Q: What is the target, and where does the binder sit?

A: It is a bacterial DUF5615 domain-containing protein, possibly just one domain of it. A nanobody is modelled against a site made of helix, strand and loop.

Q: Here is the target sequence: MSIKFLLDENIPYALIDLLESRGFTVMHLKRIGKGGIRNGEVYEFAEKNKMWIITRDADFQNIKKFNTYNVAGIILIKLTLTKTDYLLKSLKRFLDKYNDKLSEKRLIIVEDYVVRVY

And the starting nanobody: EVQLVESGGGLVQPGGSLRLSCAASGFTDSIYHTAWFRQAPGKEREGVSGILAGYGSTYYADSVKGRFTISSDNAKNTVYLQMNSLRPEDTAVYYCARDDFPIDLNDPDDDDLYWGKGTLVTVSS

Predicted structure:
């Protein structure tokens, strides 16, 4: 089964191409007309479709909500610089090294110098 | 043409201090990541600390947090690692690495980084 990703509205569209080139199914909230929906609605959409959420919104590290919703997982981007090239390079390296962590429900936080897996 | 040169290693007693320097030459970027890695005899290389020069964002591995401080002097194109309260388990060759992109301290074998030659730190009575 292909892993499905739901990209939050502030995630650059360029990440879609990266993820699709790796064989993943990808949706972007802004592209499907759901930009600006509340975080609970993002959780509900991802739960219904069994998706991994990729977001920059730190509210998604809330453990109670994470445990409440049966999403496939969450990848929270906490890089200092927001340029698209930084995100692309960091996510490419993440997928190369941590792909096995996507097989179970995880909260994953990608920082400048570490990847934290909960 | 591009080089990273570490210096400041040596022999020190437990509880002592050393300051390592990573001097860069041939680089033109004003914003860059620098990380320190170390490799003890018979062990795998491990990440120690990182800094985003220009922004001051820093990171420390748990084993050194509170004892080591990373800093940068952009005018000298140099990154420092101040190592205090040194322990025998800090004995290692210390390497600096540099990239314009984030550096994963859990991936010590990344060939895309520029690496220095290393400087030896020995903590022993």
């Amino acid at each position: 089964m292909s892993i499905k990703f739901l990209l939050d509205e502030n995630i650059p569209y360029a990440l879609i191409d990266l993820l699709e080139s790796r064989g993943f199914t990808v949706m972007h909230l802004k592209r499907i007309g759901k930009g600006g929906i509340r975080n609970g609605e993002v959780y509900e959409f991802a739960e219904k479709n069994k998706m991994w959420i990729i977001t920059r919104d730190a509210d998604f590290q809330n453990i109670k909500k994470f445990n409440t919703y049966n999403v496939a997982g969450i990848i929270l981007i906490k890089l200092t610089l927001t340029k698209t090239d930084y995100l692309l390079k960091s996510l490419k390296r993440f997928l190369d090294k941590y792909n096995d962590k996507l097989s179970e429900k995880r909260l994953i936080i990608v920082e400048d110098y570490v990847v934290r897996v909960y | 043409e591009v080089q990273l040169v570490e210096s400041g290693g040596g022999l020190v007693q437990p509880g002592g201090s050393l300051r390592l320097s990573c001097a860069a030459s041939g680089f033109t970027d004003s914003i860059y990541h620098t990380a320190w890695f170390r490799q003890a005899p018979g062990k795998e290389r491990e990440g120690v600390s990182g800094i985003l020069a220009g922004y001051g964002s820093t990171y420390y591995a748990d084993s050194v947090k509170g004892r080591f401080t990373i800093s940068s002097d952009n005018a000298k194109n140099t990154v420092y690692l101040q190592m205090n309260s040194l322990r025998p388990e800090d004995t290692a060759v210390y390497y600096c690495a540099r990239d314009d992109f984030p550096i994963d301290l859990n991936d010590p074998d990344d060939d895309d980084l520029y690496w220095g030659k290393g400087t030896l730190v020995t903590v022993s009575s």

How is a swap judged?

A: Each variant is compared with the reference, the best design so far. All structures and effects come from computer prediction, not measurement. Numbering is sequential along each chain, and swaps are always in the binder.

Q: What does Y59→M/N106→W/D107→Q do?

A: It is predicted to weaken binding greatly. In the reference, Y59 rests against target Y113 and V114, while N106 and D107 bond to target K97. The variant has no reliable pose, so the cause is unclear.

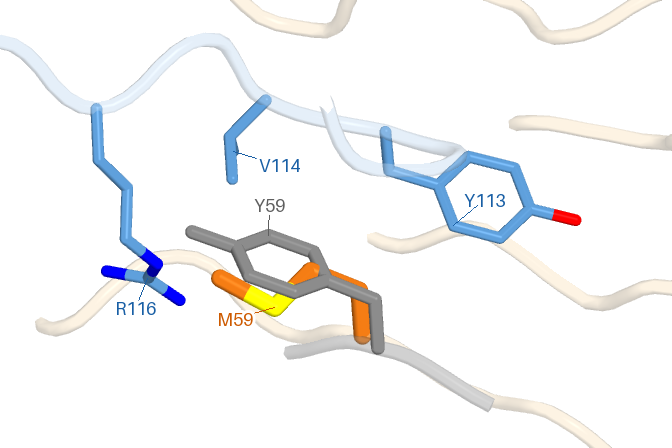
Y59→M beside target Y113, V114 and R116, with the old side chain gray, the new one orange and target residues blue. Only one of the repeated predictions is pictured each time, with dashes for its possible hydrogen bonds; a bond that most other predictions lack is treated as absent in the text.

Q: And D100→Y/F101→M, in CDR3?

A: The pair is predicted to weaken binding. D100 only grazes target Y86, whereas F101 lies against target D85, Y86 and K89. Losing that ring may matter, but the new placement is uncertain.

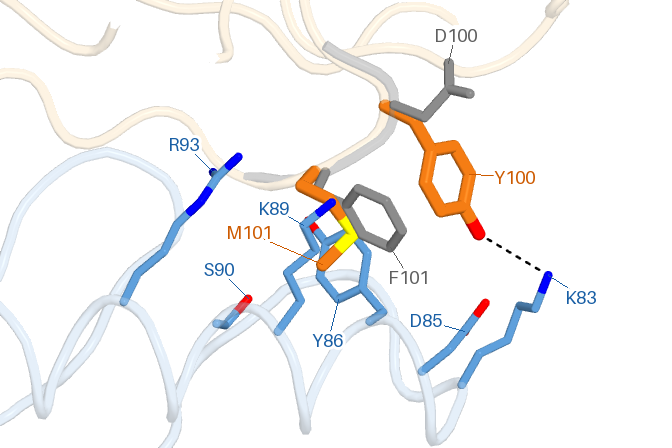
D100→Y/F101→M near target D85, Y86 and K89.

Q: What about F101→Y alone?

A: This swap is predicted to strengthen binding and enters the reference. The ring still meets target Y86 and K89, though no longer D85, and binder D112 loses its salt bridge to K89. A hydroxyl may suit these polar surroundings, but the contacts don't explain the gain.

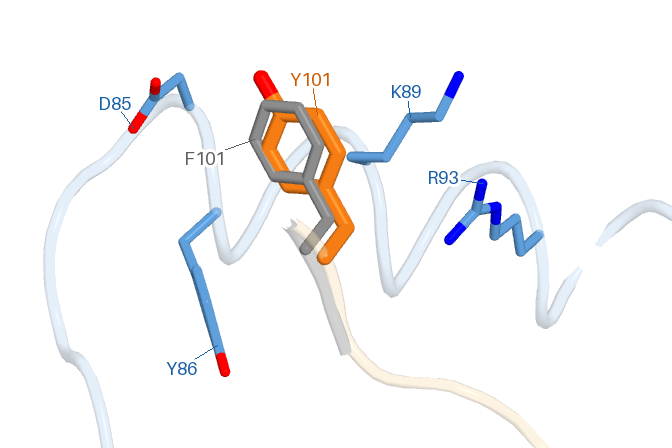
F101→Y among target D85, Y86, K89 and R93.

Q: How does G50→I/Y55→I/D100→G fare?

A: Binding is predicted to weaken sharply. G50 and D100 have little target contact, while Y55 in CDR2 leans on target L81. Without a dependable pose, no one swap can be blamed.

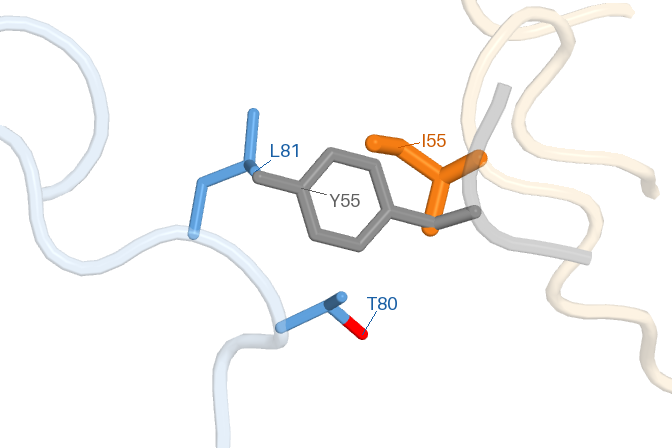
Y55→I beside target T80 and L81.

Q: What happens with L52→I/L105→V?

A: Predicted binding is about unchanged, so the reference stays. I52 keeps target T80 and reaches target D112, but gives up L81 and a backbone hydrogen bond to Y113. V105 retains leucine's contacts with target Y113. Binder T34 and A35 now engage that tyrosine too, perhaps offsetting the losses.

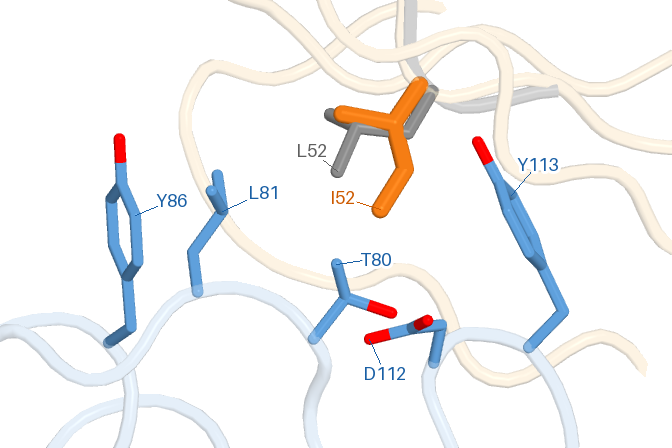
L52→I near target T80, L81, D112 and Y113.

Q: And Y55→H/Y101→R/I103→L?

A: Together they are predicted to weaken binding considerably, with no trustworthy pose. The tyrosines cover target L81, Y86 and K89, and I103 bonds backbone to backbone with target D112. Arginine near K89 could bring charge repulsion, though that is conjecture.

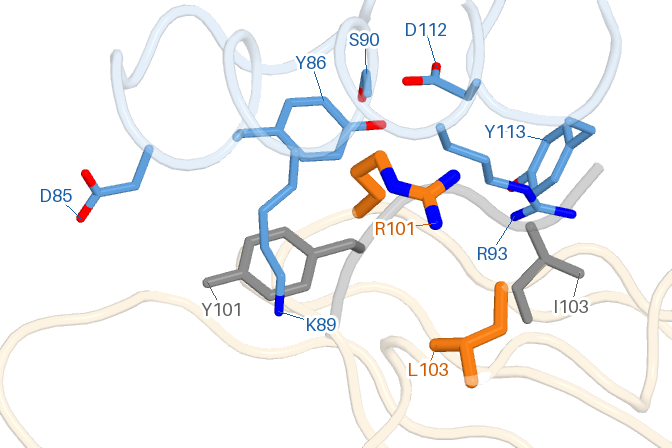
Y101→R/I103→L near target Y86, K89, R93 and D112.

Q: What does G50→N do?

A: It is predicted to weaken binding. Glycine hardly reaches target Y113, whereas asparagine presses against it. Binder L52 and S57 gain contacts with that tyrosine, but H33 and I51 lose their hydrogen bonds to it. A side chain here probably crowds the existing arrangement.

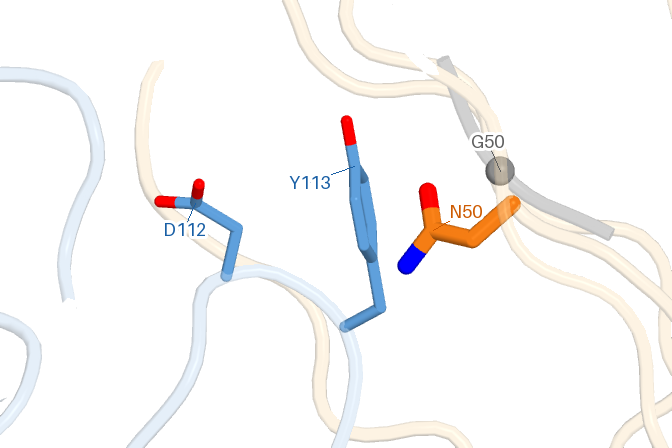
G50→N beside target D112 and Y113.

Q: How about I103→Y/D104→L?

A: These are predicted to weaken binding severely. In the reference, I103 has its backbone bond to target D112, and D104 hydrogen-bonds to target Y98. Leucine's side chain cannot do that, but the pose is too uncertain to confirm a cause.

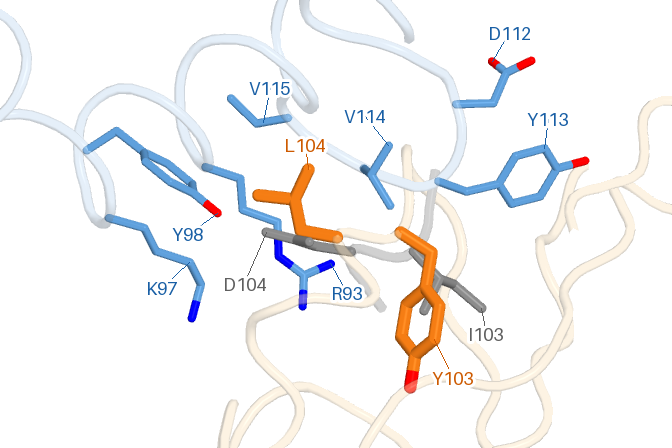
I103→Y/D104→L near target K97, Y98, D112 and Y113.

Q: And G50→L/N106→G?

A: The variant is predicted to weaken binding markedly and lacks a credible pose. N106 only brushes target K97, Y98, V114 and V115. Leucine may crowd target Y113, as asparagine seems to, though the swaps cannot be separated.

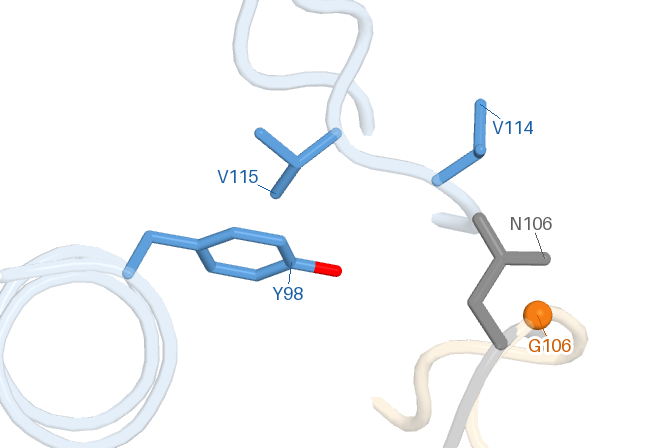
N106→G near target Y98, V114 and V115.

Q: What comes of Y101→F/N106→L?

A: Binding is predicted to weaken substantially, and placement becomes unreliable. Phenylalanine undoes the earlier gain beside target Y86 and K89. Leucine replaces a loosely contacting asparagine, and its share of the loss is unknown.

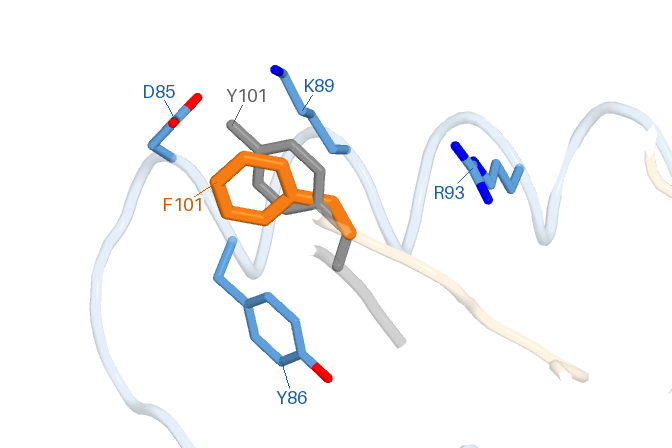
Y101→F beside target D85, Y86, K89 and R93.

Q: What about D29→S/P102→T/D112→E?

A: The trio is predicted to strengthen binding, and all three carry forward. Position 29 in CDR1 has no lasting target contact either way. T102 keeps proline's backbone bond to target R93, and trades contact with target Y86 and D112 for K89 and R93. Binder D112 scarcely reaches R93, but the longer E112 forms salt bridges with both K89 and R93. That reach plausibly helps, though no swap is isolated.

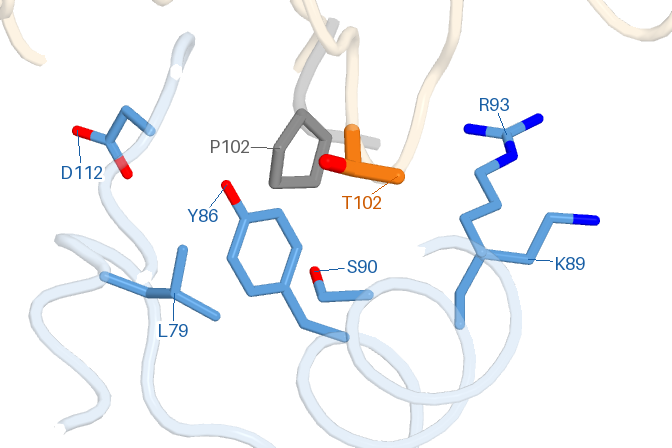
P102→T near target Y86, K89, R93 and D112.

Q: And T34→V/S57→T?

A: This pair is predicted to strengthen binding and becomes part of the reference. T34 grazes target Y113, while V34 has no persistent target contact. At 57, the hydrogen bond moves from target D112 to T80. Threonine's methyl may orient its hydroxyl, but either swap could be responsible.

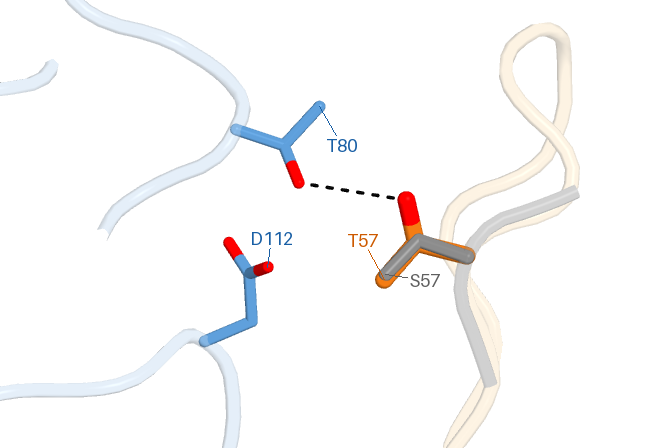
S57→T with target T80 and D112.

Q: What does H33→F/E112→D do?

A: It is predicted to weaken binding greatly. F33 touches target L81, D112 and Y113 but cannot make histidine's hydrogen bond to Y113. The shorter aspartate loses salt bridges to target K89, K92 and R93, and binder T57 lets go of T80. Added nonpolar contact apparently cannot replace these bonds.

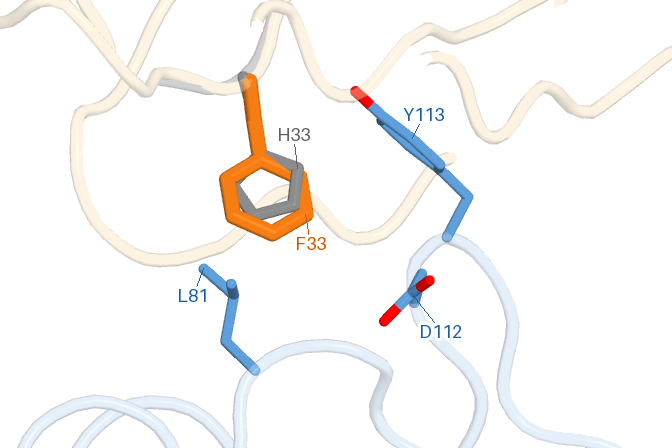
H33→F near target L81, D112 and Y113.

Q: How does L52→Y/N106→F compare?

A: Binding is predicted to weaken. Y52 keeps leucine's contacts with target T80, L81 and Y113, and F106 settles against target V114. Binder Y101 and T102 lose some packing along the target helix, while other bonds form. The contacts give no clear explanation.

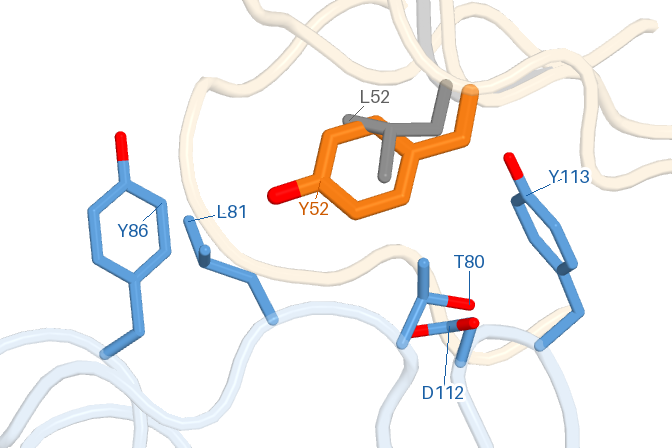
L52→Y near target T80, L81 and Y113.

Q: And D110→Y?

A: Predicted binding stays about level, and the swap is not kept. A salt bridge to target R93 gives way to ring contact, and binder E112 loses its bridge to K89. Tyrosine lying along arginine may compensate.

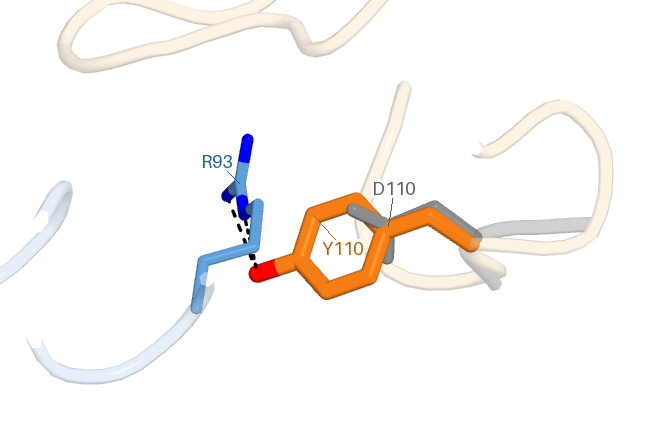
D110→Y beside target R93.

Q: What about Y55→F/L105→V?

A: They are predicted to weaken binding sharply, and the nanobody shifts position. Residue 55 leaves target T80 and L81 for K83. Residue 105 loses its backbone bond to target Y113 and ends up brushing L18. Since V105 is tolerated alongside I52, suspicion falls on Y55's lost hydroxyl, though the background differs.

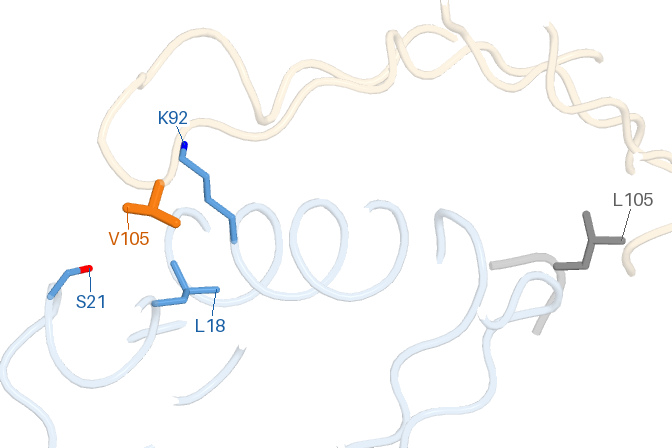
L105→V near target L18, S21 and K92, with the old binder laid onto the new pose.

Q: And N106→Y/D107→M?

A: The pair is predicted to strengthen binding and joins the reference. Y106 lies against target V114, which asparagine only skims. M107 keeps contact with target K97, adding a backbone bond to it and contact with Y98, although binder D110 loses its bridge to R93. Better coverage of nonpolar surface may explain the gain, but F106 also reaches V114 in a losing variant, so that contact is no guarantee.

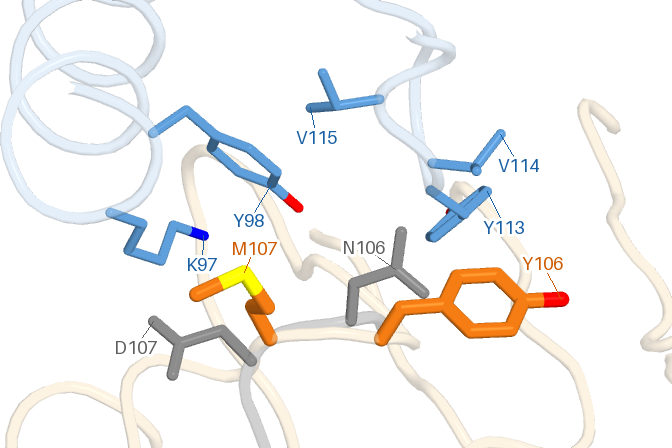
N106→Y/D107→M near target K97, Y98 and V114.

Q: Which design is best overall?

A: That last variant, carrying D29→S/T34→V/S57→T/F101→Y/P102→T/N106→Y/D107→M/D112→E. It is predicted to bind far more strongly than the start, with a confidently modelled interface.

Its sequence is: EVQLVESGGGLVQPGGSLRLSCAASGFTSSIYHVAWFRQAPGKEREGVSGILAGYGTTYYADSVKGRFTISSDNAKNTVYLQMNSLRPEDTAVYYCARDDYTIDLYMPDDDELYWGKGTLVTVSS

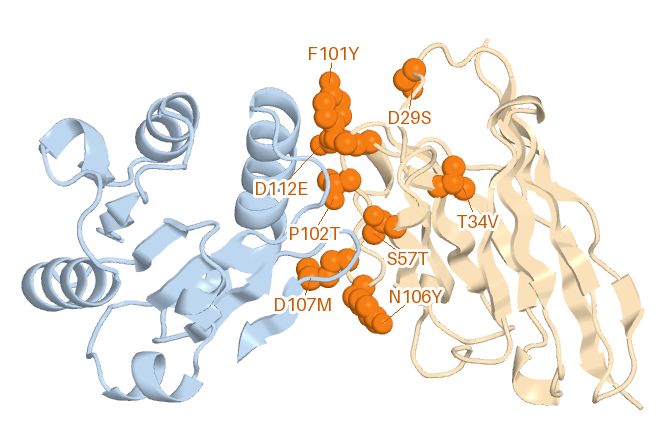
The final complex, target pale blue and binder pale orange, with side chains that differ from the start as orange spheres.

Q: What does this target want from a binder?

A: The predictions favor enclosing target Y113 with hydrogen bonds from binder H33 and the backbones of I51, L52 and L105, plus packing from Y59 and I103. Binder L52 and Y55 cover target T80 and L81, with T57 bonding to T80.

For target K89, R93 and K97, they favor acidic partners at binder 99, 104, 109 and 112, the last with glutamate's reach. Binder 101 prefers tyrosine to phenylalanine against target Y86 and K89. Binder Y106 and M107 together cover target V114, K97 and Y98.

They disfavor enlarging binder G50, where every replacement appears in a weaker predicted binder. Replacing binder H33, Y55 or the I103–D104 pair also looks risky, though that evidence comes only from combined swaps.